Client: The target is a photolyase/cryptochrome alpha/beta domain-containing protein from Protostomia.

Target sequence: MSAGTITCRRNKKMTKRSIHWFRKGLRLHDNPALLAACENAVDVKPIFILDPWFASNARVGVNRWRFLLQTLQNLDQSLKKYNSRLHVVRGTPGEVFPELFKQWETTHLTFELDIEPYAKVRDAAVKALSEKSGVEVMTFVSNTLYDTEK

Starting minibinder: QGGVMIFTIEELAAIFDLVEEVERRYDDPEEVHDRMEEMAEAFIDELGNPEKLREFAELALESAAENGDPDFFKALLDAIDAIARRRRRRRRR

Predicted complex (target, then binder):
């Protein structure tokens, strides 16, 4: 159970369990969405989804898989420095998130916004299914993305 | 056993190493076939989970249908199936 401390007793019983969904911003630094996932969380699960659409759209041949793998390995090593690890999940977001929300008792989902048209449709669907499951979605604009295009 | 398939990076790296090794070494279709089954079986024995290799191969085949070499990944799936069939027959004996 909770260990309870004087400084932690007020609202510390709200159990926050986060999934941070890595898509294009495969880094820990300058990542406001990742910081939001961590804030007051008892558990943070960083994930990357191996989605058939992502594989096709990213022009993945064998050489591109090597580059992606290298990037994910670097991310995983960075996460291990914080006693965490990357979870690579096979499927589409619609198949994956309902199962993960249940398995991990998720309360919050975070990701950086993606301005591509396909991503907007996908992310809207993810937000809808998350709300249905009682999961709060928190999205952030990357400092390197097109902030001036809002 | 429902649910989603989750990989560690170590498992993915091992799968990519297998694919890379077969592609790098073998241009002869017959040699690729024979070697692929041997290497896939050794890989499955070491990792203990042939389904993760199958799921990767299926994902890669879907991608290759647009931009790659689907015959390679079809051969990998065939090798995985052959190994599974052979192992089921042994258990019945």
């Amino acid at each position: 159970m909770s260990a309870g401390t004087i400084t932690c007793r007020r609202n510390k019983k709200m159990t926050k369990r986060s999934i941070h969904w890595f898509r294009k911003g495969l880094r820990l630094h300058d990542n406001p969405a990742l910081l939001a996932a961590c804030e007051n969380a008892v558990d943070v699960k960083p994930i990357f989804i191996l989605d058939p659409w992502f594989a096709s759209n990213a022009r993945v041949g064998v050489n591109r898989w090597r580059f992606l793998l290298q990037t994910l390995q670097n991310l995983d090593q960075s996460l291990k420095k914080y006693n965490s690890r990357l979870h690579v999940v096979r499927g589409t977001p619609g198949e994956v998130f309902p199962e993960l929300f249940k398995q991990w008792e998720t309360t919050h989902l975070t990701f950086e916004l993606d301005i591509e048209p396909y991503a907007k449709v996908r992310d809207a669907a993810v937000k809808a299914l998350s709300e249905k499951s009682g999961v709060e979605v928190m999205t952030f604009v990357s400092n390197t993305l097109y902030d001036t295009e809002k | 056993q429902g649910g989603v398939m989750i990989f560690t990076i170590e498992e993915l790296a091992a799968i990519f190493d297998l694919v890379e090794e077969v592609e790098r070494r073998y241009d002869d279709p017959e040699e690729v076939h024979d070697r692929m089954e041997e290497m896939a079986e050794a890989f499955i024995d070491e990792l203990g989970n042939p389904e993760k290799l199958r799921e990767f191969a299926e994902l890669a085949l879907e991608s290759a249908a647009e931009n790659g070499d689907p015959d390679f990944f079809k051969a990998l799936l065939d090798a995985i199936d052959a190994i599974a069939r052979r192992r089921r027959r042994r258990r019945r004996r």

Consultant: The structures and binding effects here are a model's predictions, plausible guesses rather than measurements.

Client: What happens with V4S and F16R together?

Consultant: They are expected to hurt. Binder Val4, in a loop, rests against target Val89, Val96 and Glu99, while Phe16, in the binder's first helix, lies on target Trp65 and Leu69. Making both polar plausibly costs hydrophobic contact, but the mutant has no reliable pose, and neither change can be blamed alone.

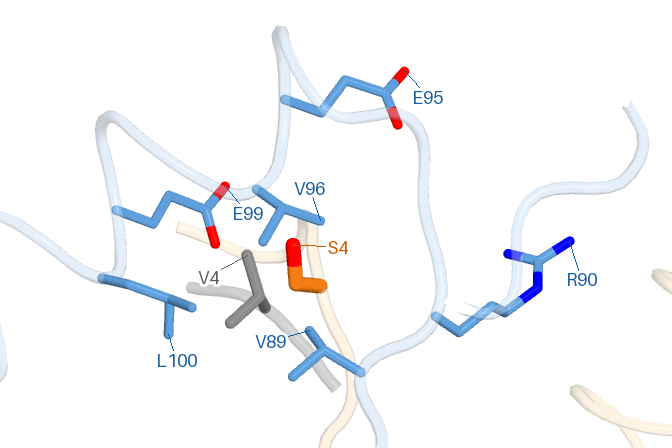
V4S near target Val89, Val96 and Glu99, with the old side chain gray, the new one orange and target residues blue. In every panel, a dashed line is a polar contact in that particular model; the text counts only contacts that most of the models share.

Client: And F7L?

Consultant: The calculation disfavors it. Binder Phe7 makes a backbone hydrogen bond with Val88 in a target strand. Leucine could in principle keep that bond, yet the mutant cannot be placed confidently. Perhaps the aromatic ring helps seat this loop.

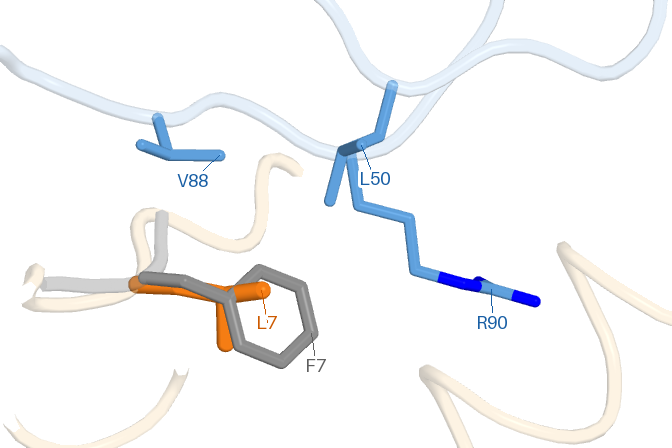
F7L beside target Leu50, Val88 and Arg90.

Client: What about F7Y?

Consultant: That is predicted to be neutral. Tyrosine keeps the backbone bond to target Val88 and also touches target Arg90, without an evident benefit. The starting design remains the incumbent.

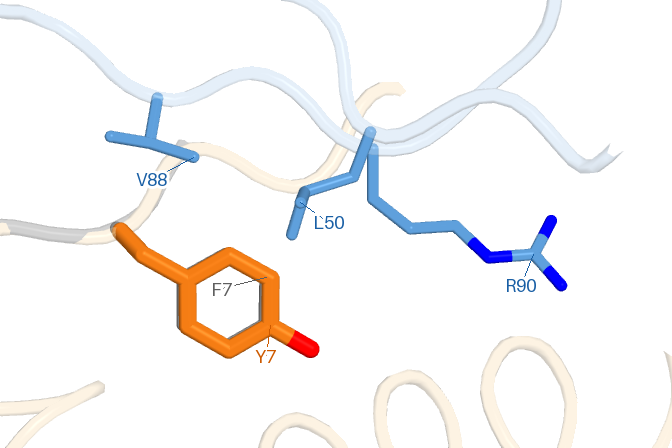
F7Y with target Leu50, Val88 and Arg90.

Client: How does E66Q fare?

Consultant: It is expected to make little difference, and is not kept. This binder loop residue leans on target Ser56 as either glutamate or glutamine, so its charge seems unimportant.

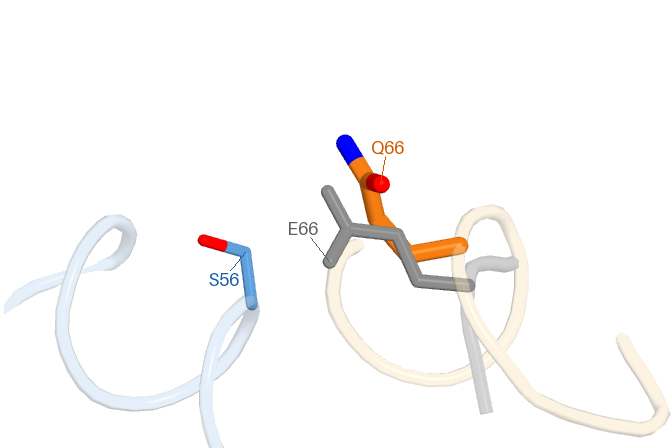
E66Q next to target Ser56.

Client: And L59M?

Consultant: The prediction is neutral, so leucine stays. From the binder's third helix, Leu59 touches target Leu50, Ala55 and Trp65. Methionine trades Trp65 for Pro52 and Arg90, and contacts shift elsewhere too, apparently an even exchange.

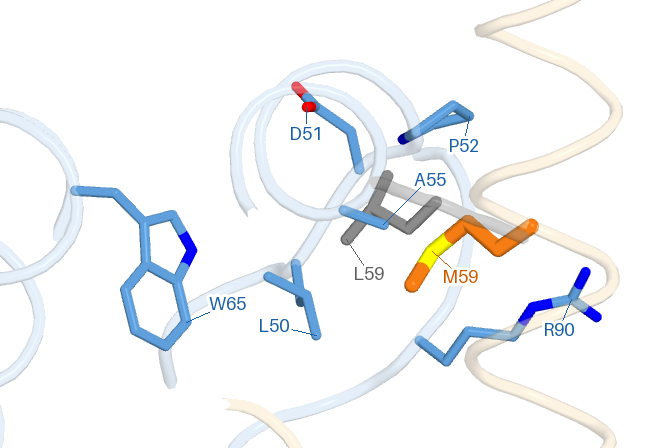
L59M among target Leu50, Pro52, Ala55, Trp65 and Arg90.

Client: What does F7W do?

Consultant: It is predicted to boost binding, and the mutant becomes the incumbent. Tryptophan keeps the backbone bond to target Val88 and packs against target Leu50, Val88 and Arg90; binder Met5 also settles against that arginine. The broader ring probably covers surface that phenylalanine and tyrosine leave open.

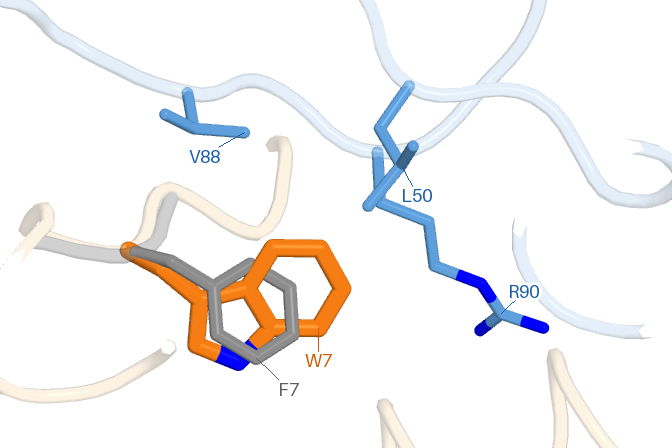
F7W alongside target Leu50, Val88 and Arg90.

Client: What of F16N, L59V and G68N together?

Consultant: The calculation strongly disfavors them. Binder Asn16 still touches target Trp65 and Leu69, even hydrogen bonding to the tryptophan, but puts a polar group on a greasy patch. Binder Val59 meets target Arg90 in place of Leu50, Pro52 and Ala55. Position 68 loses a marginal contact, and binder Met5 loses its hold on Arg90. Poorer hydrophobic packing is a likely cause, though the changes cannot be separated.

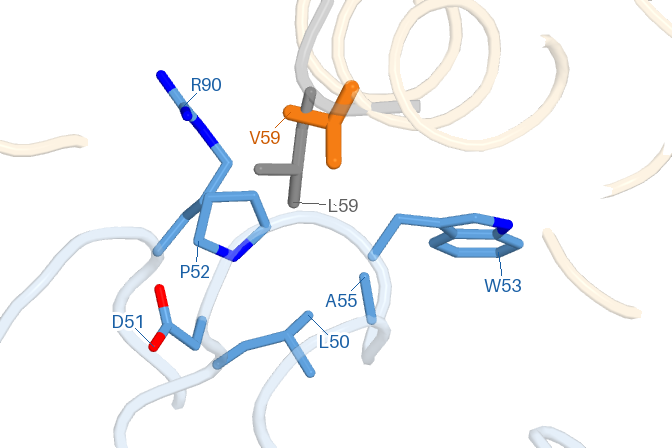
L59V near target Leu50, Pro52, Ala55 and Arg90.

Client: How about E62M with A65P?

Consultant: This pair is expected to help and is carried forward. Binder Glu62, in the third helix, only grazes target Pro52 and Arg90, whereas methionine lies against Pro52, Ala55 and Ser56, a largely nonpolar surface that should suit it. Binder Ser63 gains a hydrogen bond to target Trp65. The new proline has no stable target contact but might stiffen its loop, so either change could contribute.

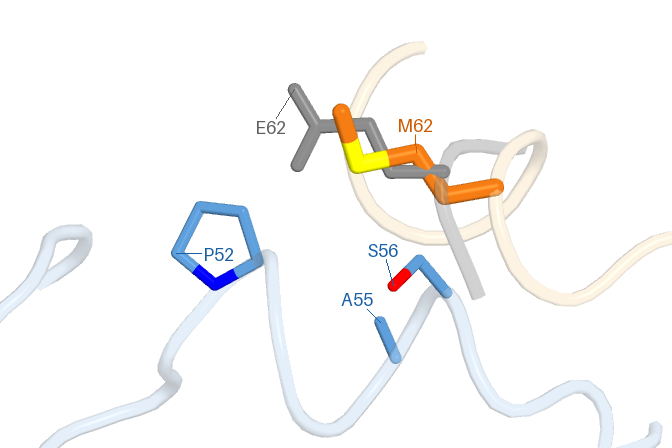
E62M by target Pro52, Ala55 and Ser56, with the old binder overlaid on the new pose.

Client: And I6L with I9S?

Consultant: They are predicted to diminish binding. Binder Ile6 touches target His87, Val89 and Trp104; leucine retains only Val89. Binder Ser9 hydrogen bonds to target Asp76 but gives up isoleucine's contacts with target Leu72 and Leu86. The new bond apparently cannot repay the combined loss of packing.

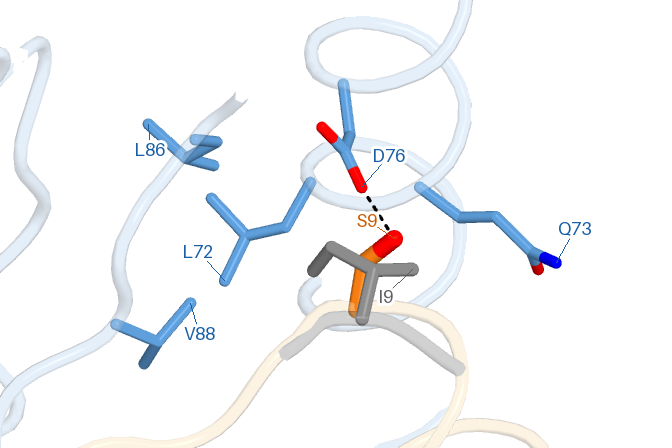
I9S facing target Leu72, Gln73, Asp76 and Leu86.

Client: What about Q1N, F16M and D69E?

Consultant: The calculation favors this mutant, making it the incumbent. Binder Met16 touches the same target residues as phenylalanine: Trp65, Arg66 and Leu69. Binder positions 1 and 69 have no lasting contact before or after. The gain appears elsewhere, as binder Val19, Glu23 and Phe72 close around target Val62. A flexible methionine may allow that, but no change is tested alone.

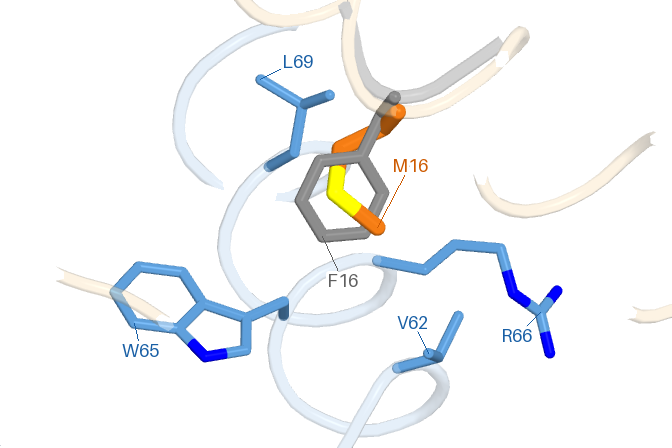
F16M with target Val62, Trp65, Arg66 and Leu69.

Client: And L12K?

Consultant: It is predicted to be highly deleterious. Binder Leu12 sits against target Leu69 and Val88, and with lysine no dependable pose emerges. Burying a charge between those hydrophobic side chains is probably too costly.

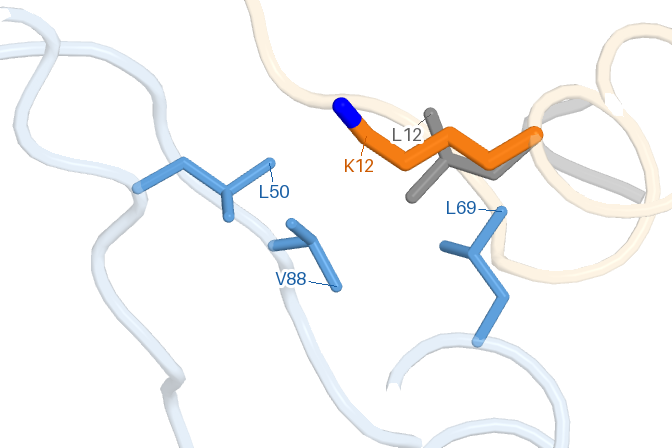
L12K amid target Leu50, Leu69 and Val88.

Client: How does E23L do?

Consultant: It is predicted to be beneficial and joins the incumbent. Both residues touch target Val62 from the binder's first helix, but leucine is presumably the better partner for a nonpolar side chain. Binder Glu69 now meets target Gly61 and hydrogen bonds to the Val62 backbone, although some packing is lost, including binder Leu12 against target Leu69.

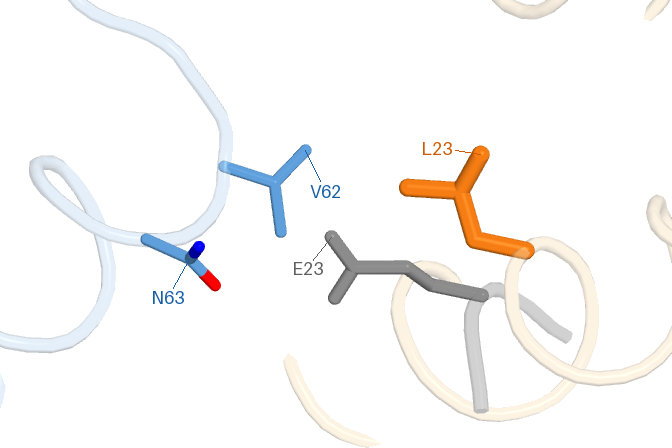
E23L beside target Val62 and Asn63.

Client: What about E10F plus E69R?

Consultant: They are expected to hurt badly. Binder Glu10, despite lying near target Asp76, forms salt bridges with target Lys80 and Arg85; phenylalanine finds no stable partner. Binder Arg69 loses glutamate's hydrogen bond and only brushes target Val62. Either loss could matter.

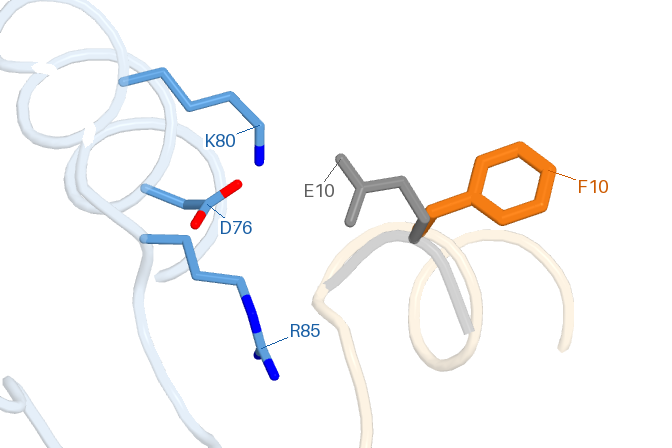
E10F near target Asp76, Lys80 and Arg85.

Client: And W7F, M16L and F56L?

Consultant: That mutant is predicted to diminish binding sharply. Binder Phe7 keeps the backbone bond but loses tryptophan's packing, and binder Leu56 no longer reaches target Trp65 as phenylalanine does. Binder Leu16 keeps methionine's partners. Undoing the favored F7W probably accounts for part of the drop, though the others may add to it.

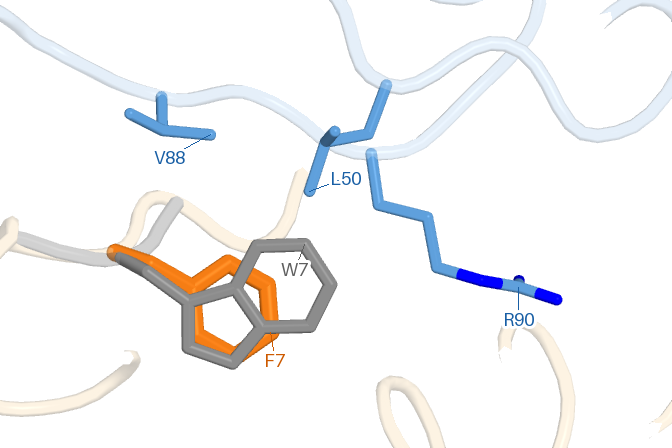
W7F with target Leu50, Val88 and Arg90.

Client: What does A60H do?

Consultant: The calculation disfavors it. Binder Ala60 scarcely reaches target Trp65, and histidine makes fuller contact. However, binder Phe56 loses that tryptophan and binder Ser63 stops packing against target Val60, so the larger side chain may disturb its neighbors.

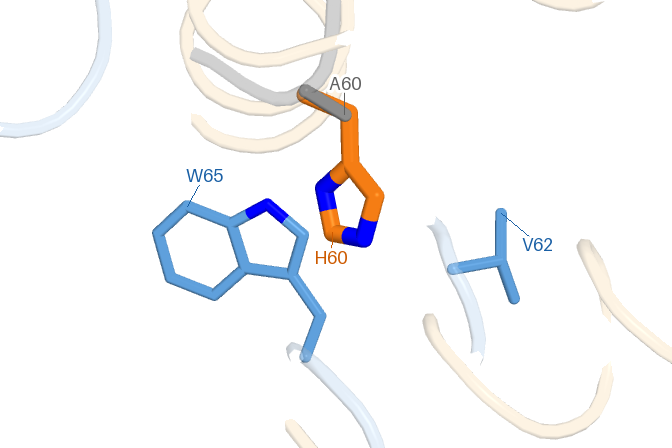
A60H beside target Val62 and Trp65.

Client: How about D28N with N49S?

Consultant: They are predicted to be neutral, and the incumbent stands. Both lie in binder loops without stable target contact. Binder Val4 slips off target Val89 and Leu100, at no apparent cost.

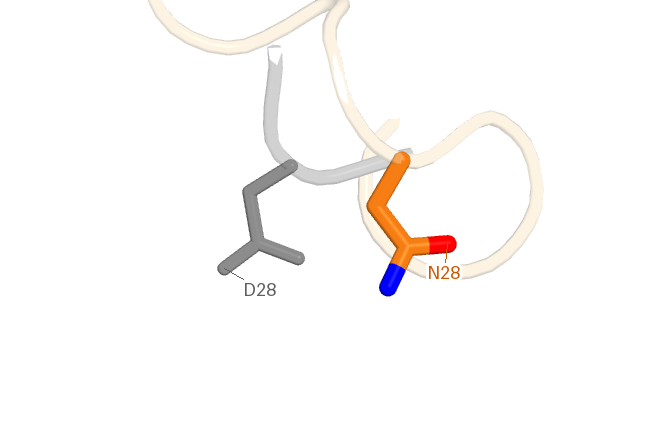
D28N, with no target residue near enough to draw.

Client: And D34E with A60H?

Consultant: The pair is expected to hurt. Binder position 34 stays clear of the target, while His60 again meets target Trp65. Binder Glu66 gains a salt bridge to target Arg59, but binder Leu59 loses target Arg90. Histidine is the likely cause, since it is disfavored alone, though the differing contact losses leave the mechanism uncertain.

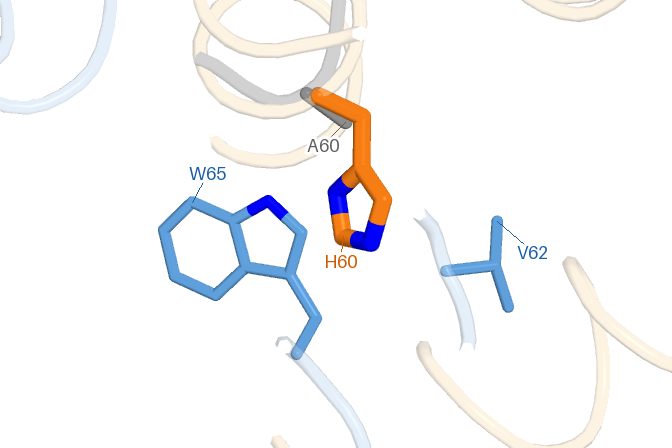
A60H, from the double mutant, with target Val62 and Trp65.

Client: Which design comes out best?

Consultant: The incumbent established by E23L, which also carries Q1N, F7W, F16M, E62M, A65P and D69E. It is predicted to bind far better than the start, with a confidently modelled interface.

Final sequence: NGGVMIWTIEELAAIMDLVEEVLRRYDDPEEVHDRMEEMAEAFIDELGNPEKLREFAELALMSAPENGEPDFFKALLDAIDAIARRRRRRRRR

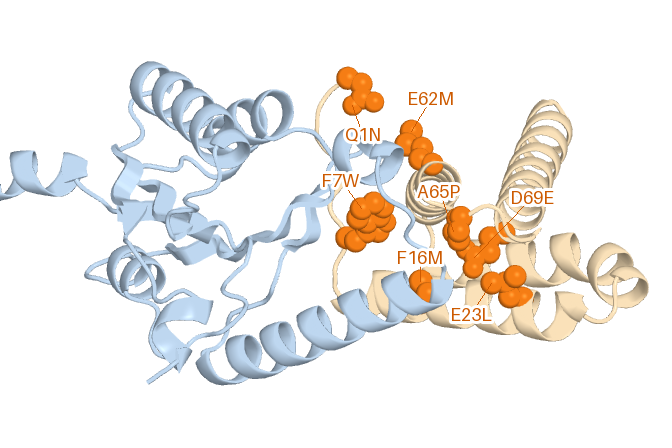
The final complex, with the target pale blue, the binder pale orange and the changed side chains as orange spheres.

Client: So what does this target want from a binder?

Consultant: The predictions favor broad hydrophobic coverage with well-placed acidic residues. Binder Met5 and Trp7 make backbone bonds to the target strand at Arg90 and Val88, with tryptophan the best residue tried at 7. Single changes also support leucine over lysine at binder position 12, and leucine over glutamate at 23, against target Val62. Binder position 59 accepts leucine or methionine.

Combined changes suggest, less firmly, keeping binder Val4, Ile6 and Ile9 for packing, Met16 and Phe56 against target Trp65, and Met62 against target Pro52. They also point to binder Glu10 for target Lys80 and Arg85, and binder Glu69 for the target's Val62 backbone.

The calculations argue against polar or charged residues on the hydrophobic patches, leucine at binder position 7 and histidine at 60. An added hydrogen bond or contact is not expected to help when it comes at the cost of neighboring packing.